Q: The target is a bacterial DUF1330 domain-containing protein.

Target sequence: MTVYALNLFDIASRDEYRAYSKRSPQEVAKHGGRVVALGRFRESVTGDVEPRTVLILVEWDSKEAFDSYCNDPELADLHAHRENGASSYIWHLFDRLDDLRPLLKLE

Starting binder: MTLGEEQLAILLEKLKERGTTFSDKEIDFLSDFMKWFFDDSPDPDKIDKDEVVDSQAKALANNPSLVEYFAELDDEDKIDEFFMSLGMLITQQ

Computed backbone of the complex, before any changes:
């Protein structure tokens, strides 16, 4: 089942995040992921959660595809660059829906 | 010759094999990008150069207007913006 991975974070080290970003597109693609949105924080309309500056939305073929990217031991150094390069990291998975009817039905 | 210059030559050859060529101005922009990508990397030996450059060539051959747009852009951040756009395209192929 296709999932969306929401990434919201701040840049903590430009050099570390660039090191991550120079390698991660190929590795994301090889594990069945696609970046579908990139954003920069503009303003808070509502909400109590402290905003982050970067938005990246990734579509993964499945939860298992996402897990394979996160848990690949050959990518440990790459994930270290992500962890050192980013802070205040929010990382959530959502099942892809075609519409909201599954969430609006009580049965 | 620097690593960025070597990889530019390979990129242009792969692009030509895919039927894609660029103007002198566009090649100058790609030169600046490849030098930034490879020569300013803190860890160039960790980059799979063959895989990365093949992915770049495929994405740019399928989206040549990306180079056309950024080569004409008068913006000091155009290398970073091009980089992020290219990275997104690479994940989508």
């Amino acid at each position: 089942m296709t999932v969306y991975a929401l990434n919201l974070f701040d840049i903590a080290s430009r050099d570390e995040y660039r090191a991550y970003s120079k390698r991660s597109p190929q590795e994301v693609a090889k594990h069945g992921g696609r970046v579908v949105a990139l954003g920069r924080f503009r303003e808070s309309v509502t909400g109590d959660v402290e905003p982050r500056t970067v938005l990246i939305l990734v579509e993964w073929d499945s939860k298992e595809a996402f897990d394979s990217y996160c848990n690949d031991p050959e990518l440990a150094d790459l994930h270290a660059h992500r962890e050192n390069g980013a802070s205040s990291y929010i990382w959530h998975l959502f099942d892809r829906l075609d519409d909201l009817r599954p969430l609006l039905k009580l049965e | 010759m620097t690593l960025g210059e070597e990889q530019l030559a390979i990129l242009l050859e792969k692009l030509k094999e895919r039927g894609t060529t660029f103007s002198d101005k566009e090649i100058d922009f790609l030169s600046d990008f490849m030098k930034w990508f490879f020569d300013d990397s803190p860890d160039p030996d960790k980059i799979d150069k063959d895989e990365v450059v093949d992915s770049q060539a495929k994405a740019l051959a399928n989206n040549p207007s990306l180079v056309e747009y950024f080569a004409e852009l008068d913006d000091e951040d155009k290398i970073d913006e091009f980089f992020m756009s290219l990275g997104m395209l690479i994940t989508q192929q």

A: The structures and binding effects described here, however plausible, are computed rather than measured.

Q: What happens to affinity when Y69->R is introduced into the binder?

A: Predicted affinity rises, and this variant becomes the parent sequence. Neither side chain at this helix 4 position steadily touches the target, so contacts don't explain the gain.

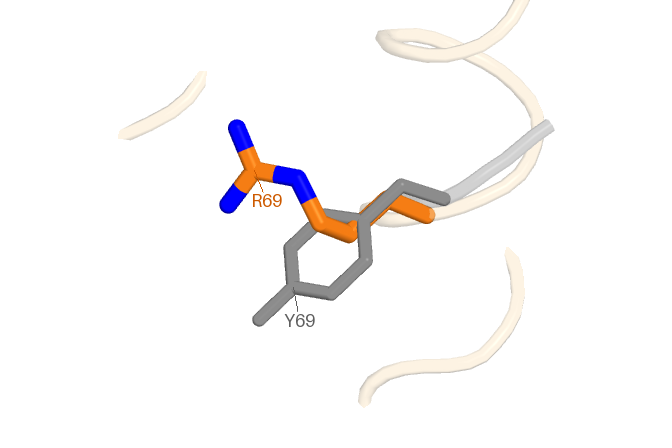
Y69->R, with the old side chain gray and the new orange; target residues, blue in other close-ups, are too distant to appear. Throughout, dashed lines are the polar contacts of just the one model drawn; the discussion ignores those that don't recur across predictions.

Q: Does S41->Y make the binder less sticky?

A: No, it is predicted to be about equally sticky, so the parent stays. The loop serine only grazes target K22, whereas tyrosine lies against target A19, K22 and R23 and hydrogen-bonds to A19's backbone. Binder D40 and D43 lose hydrogen bonds to the target, perhaps cancelling the benefit.

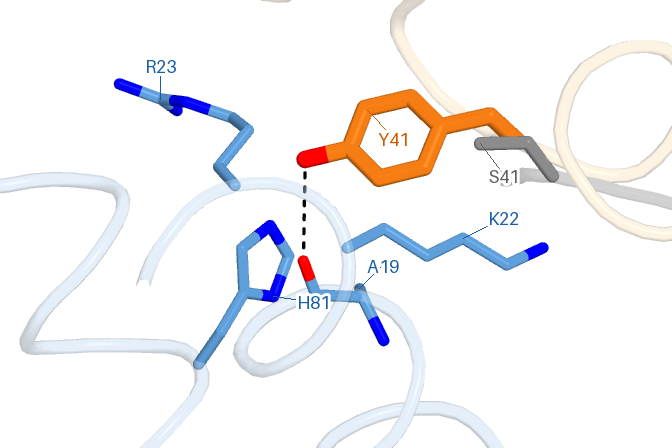
S41->Y with target A19, K22, R23 and H81.

Q: I'm considering ordering T91->K. Does it bind better or worse than the parent sequence?

A: Far worse, by prediction. In helix 5, threonine nestles against target P25, V28, R34 and V35 and hydrogen-bonds to V35's backbone. Lysine keeps only the packing against P25 and V35, suggesting that a long, charged chain cannot replace a compact one bearing a hydroxyl.

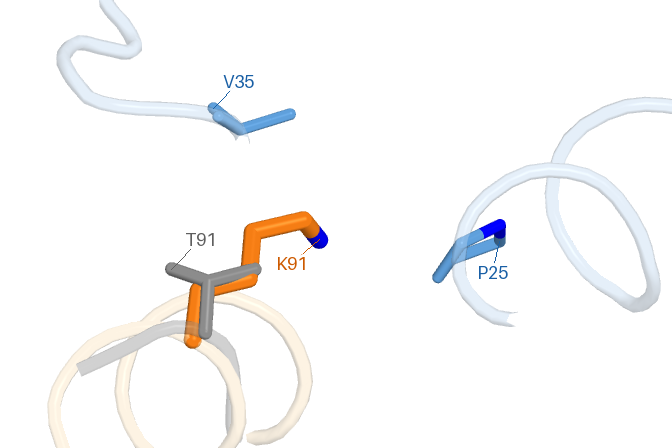
T91->K with target P25 and V35, the old binder overlaid on the new pose.

Q: What happens to affinity with P42->D and M84->G together?

A: Computed affinity rises, and both mutations are kept. Loop position 42 gives up contact with target A19 and puts a negative charge near target D15. In helix 5, glycine loses most of methionine's contact with target L38. These apparent costs don't explain the gain, and neither mutation can be credited alone.

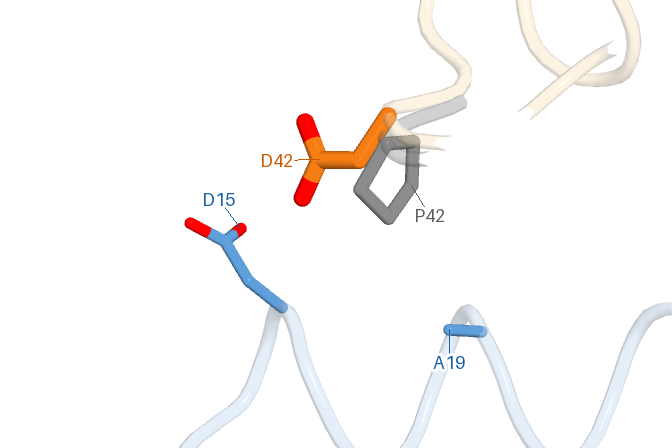
P42->D with target D15 and A19.

Q: Is the F37->Y variant less sticky?

A: Yes, it is modelled as less sticky, so phenylalanine stays. Both helix 2 residues rest against target K22 and hydrogen-bond to it through their backbone. Tyrosine adds a bond to K22's backbone, so the contacts offer no clear reason for the drop.

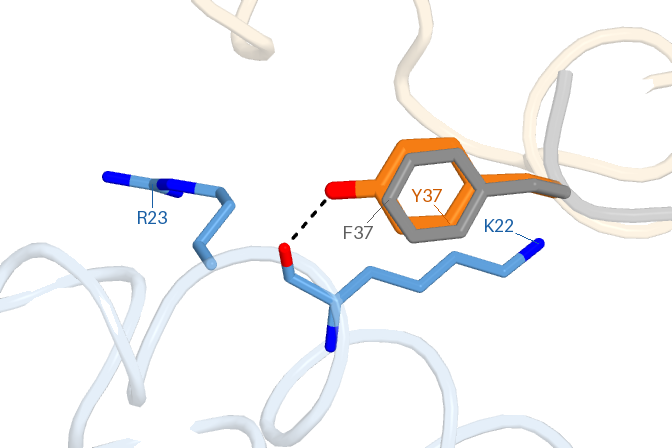
F37->Y with target K22 and R23.

Q: Would V53->I with F83->N bind better or worse than the parent?

A: Better; predicted binding improves, and both join the parent sequence. Position 53, in helix 3, has no lasting target contact either way. In helix 5, position 83 trades ring packing against target S21 and K22 for a hydrogen bond to S21. A polar amide may suit that serine, though this variant doesn't separate the two mutations.

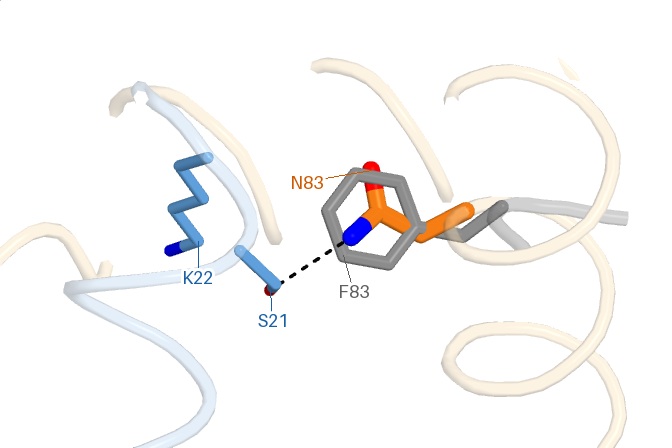
F83->N with target S21 and K22.

Q: How does affinity respond to K46->F plus D80->N?

A: Predicted affinity falls, and neither is kept. The loop lysine leans on target R23, while phenylalanine also reaches target A19, D77, L78 and H81. In helix 5, however, neutral asparagine loses aspartate's salt bridge to target R18. That loss may outweigh the added packing, but either mutation could be responsible.

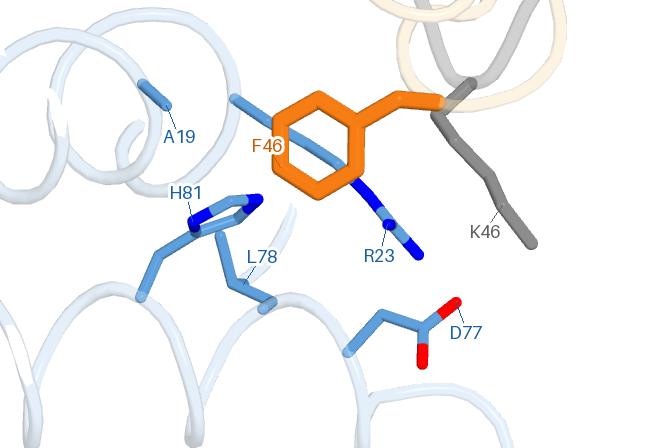
K46->F with target A19, R23, D77, L78 and H81.

Q: Does the binder lose stickiness with W36->Y?

A: No, it is expected to be about as sticky, and tryptophan stays. Either helix 2 residue lies against target R18 and K22, with a backbone hydrogen bond to K22. The smaller ring seems sufficient against these long side chains.

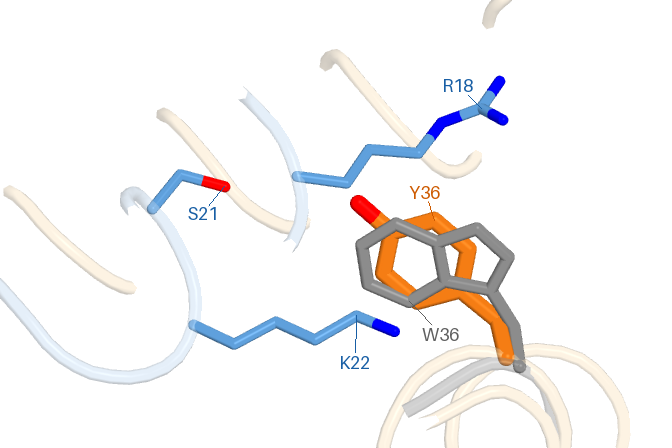
W36->Y with target R18, S21 and K22.

Q: If I order E51->K with N83->S, should I expect better or worse binding?

A: Worse; predicted binding drops, so the parent stands. In helix 3, glutamate touches target Q26 and forms a salt bridge with target K30, whereas lysine merely brushes Q26. Serine at binder position 83 loses the hydrogen bond to target S21. Either loss could matter.

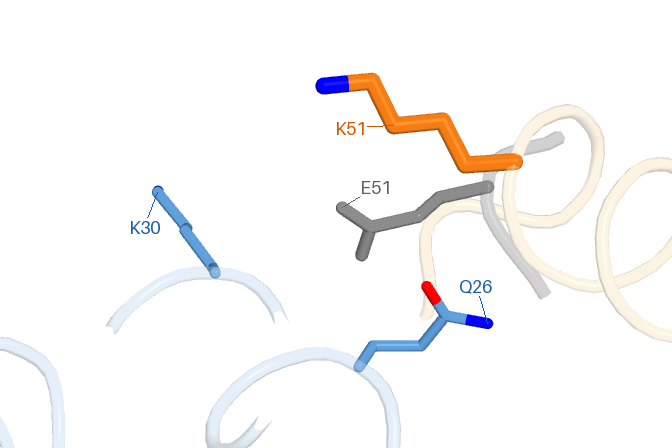
E51->K with target Q26 and K30.

Q: What does M88->K do to affinity?

A: Computed affinity holds steady, and methionine stays. Both side chains reach from helix 5 to target V35 and L38, so the hydrocarbon stretch of lysine probably stands in for methionine on this nonpolar patch.

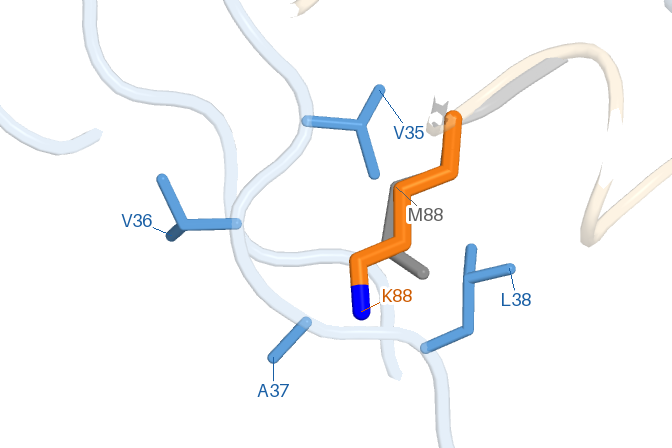
M88->K with target V35, V36, A37 and L38.

Q: Is the binder less sticky with T20->V?

A: No, it is predicted to be about equally sticky, and the parent is unchanged. Swapping a hydroxyl for a methyl leaves this loop position without any persistent target contact, as before.

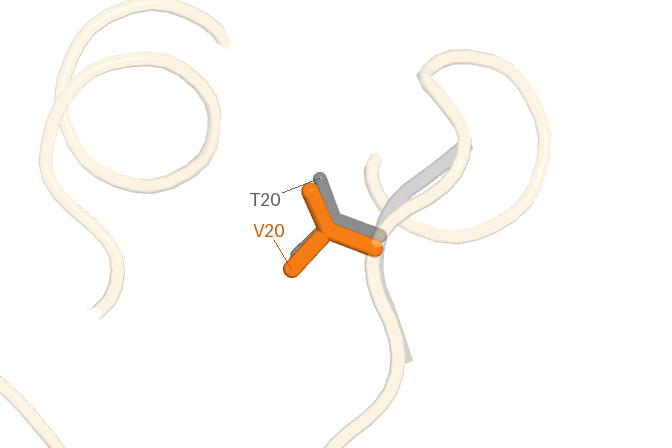
T20->V, with no target residue near enough to draw.

Q: Does N83->T bind better or worse than the parent sequence?

A: Worse; modelled binding drops, so asparagine stays. Threonine only skims target S21, and the hydrogen bond disappears. Serine also misses that bond, which suggests these shorter polar side chains lack the amide's reach or geometry.

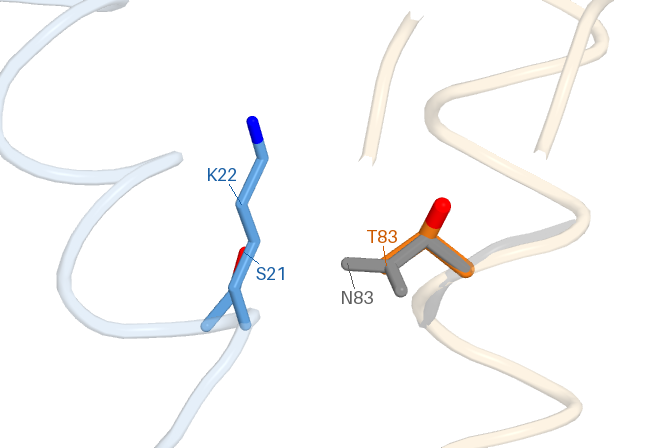
N83->T with target S21 and K22.

Q: What happens to affinity with M88->I and T91->Y?

A: Predicted affinity falls sharply, and both are discarded. In the parent, these helix 5 residues cover the patch around target V35. The variant cannot be placed reliably on the target, so its contacts are unknown. Tyrosine may be too bulky for threonine's niche, but its effect isn't isolated.

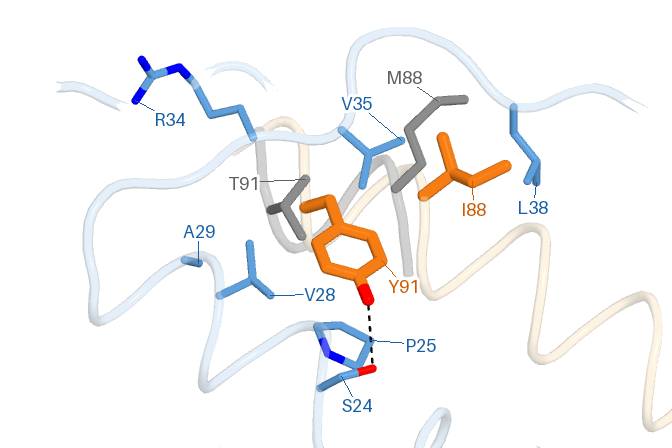
M88->I and T91->Y with target P25, V28, R34, V35 and L38.

Q: Does D43->H with T91->Y make the binder less sticky?

A: Yes, far less sticky by prediction, so neither is kept. The parent's loop residue D43 hydrogen-bonds to target H81, and its T91 to target V35, but no trustworthy arrangement emerges for the variant. Suspicion falls on the tyrosine shared with the previous variant, though histidine may contribute.

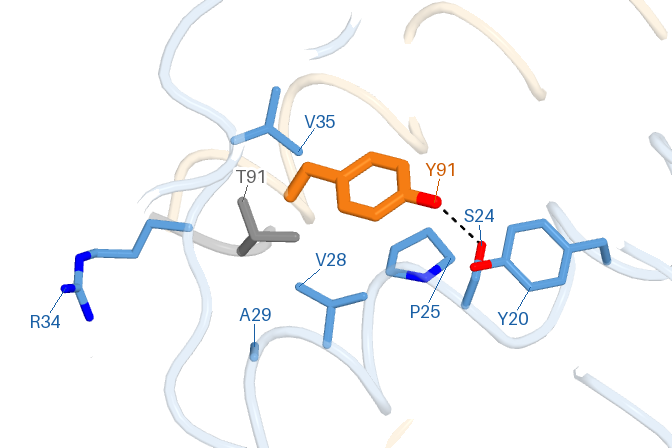
T91->Y with target Y20, S24, P25, V28, R34 and V35.

Q: Would E81->Y with T91->A bind better or worse?

A: Far worse in the prediction, and the parent stays. Tyrosine at position 81, in helix 5, loses glutamate's salt bridge to target R40. Alanine still touches target P25 and V35, with a backbone-to-backbone bond to V35, but lacks the hydroxyl and loses target V28 and R34. Both mutations plausibly cost something.

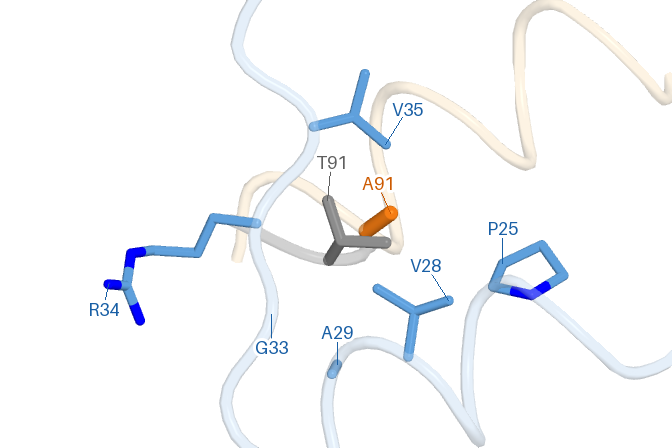
T91->A with target P25, V28, A29, G33, R34 and V35.

Q: How does affinity change with I90->L?

A: Predicted affinity holds steady, so isoleucine stays. From helix 5 it touches target P25 and Q26, while leucine touches only P25. A new salt bridge between binder D43 and target R23 may compensate.

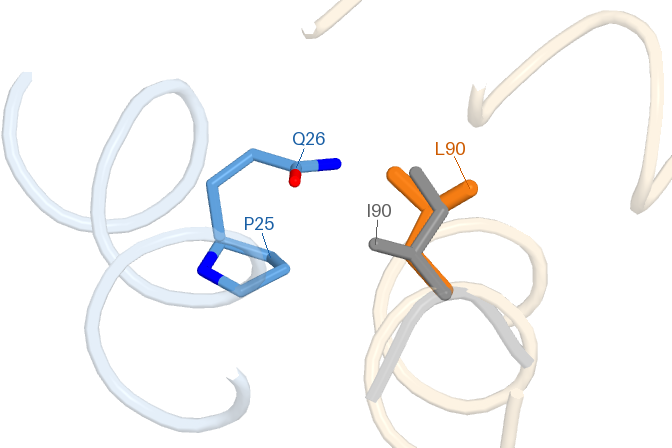
I90->L with target P25 and Q26.

Q: Is the K46->R variant less sticky?

A: No, its computed stickiness is about the same, and lysine stays. Arginine keeps the loop's contact with target R23 and adds hydrogen bonds to target R23 and E74, plus a salt bridge to target D77. Its positive charge also sits near R23's, which may offset those gains.

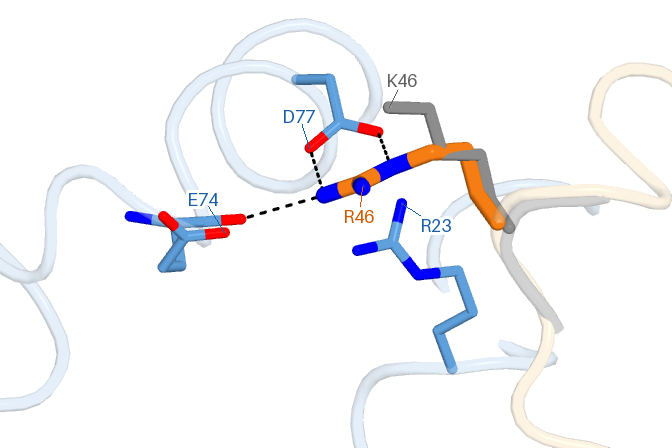
K46->R with target R23, E74 and D77.

Q: Which design is best overall?

A: The one carrying P42->D, V53->I, Y69->R, F83->N and M84->G. It is predicted to bind far better than the start, with a confidently modelled interface.

Its sequence: MTLGEEQLAILLEKLKERGTTFSDKEIDFLSDFMKWFFDDSDDPDKIDKDEVIDSQAKALANNPSLVERFAELDDEDKIDEFNGSLGMLITQQ

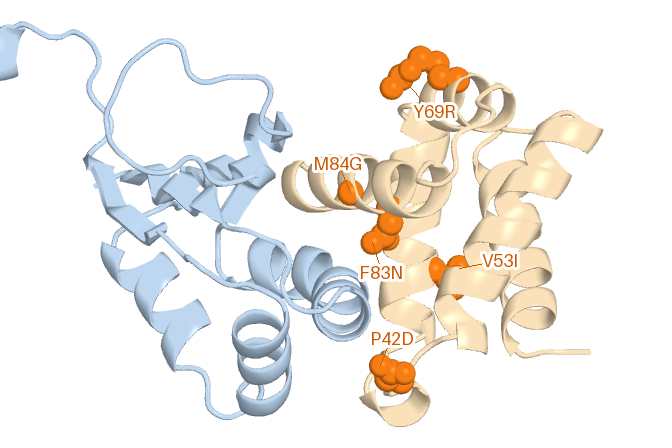
The final complex, target pale blue and binder pale orange, with side chains that differ from the start as orange spheres.

Q: What does this target want from a binder?

A: The predictions most strongly favor threonine at binder position 91, fitted against target P25, V28, R34 and V35 and bonded to V35's backbone. Every variant replacing it fares far worse, though only lysine is tried alone. They also favor asparagine at binder position 83, reaching target S21, and phenylalanine over tyrosine at position 37, against target K22.

The binder's acidic E51, D80 and E81 pair with target K30, R18 and R40, respectively. Removing those charges looks best avoided, although the evidence comes from double mutations. There is more freedom elsewhere in the binder: tryptophan or tyrosine at 36, lysine or arginine at 46, methionine or lysine at 88, and isoleucine or leucine at 90. Avoid judging by added contacts alone, since the variants that gain them at binder positions 37, 41 and 46 bring no predicted improvement.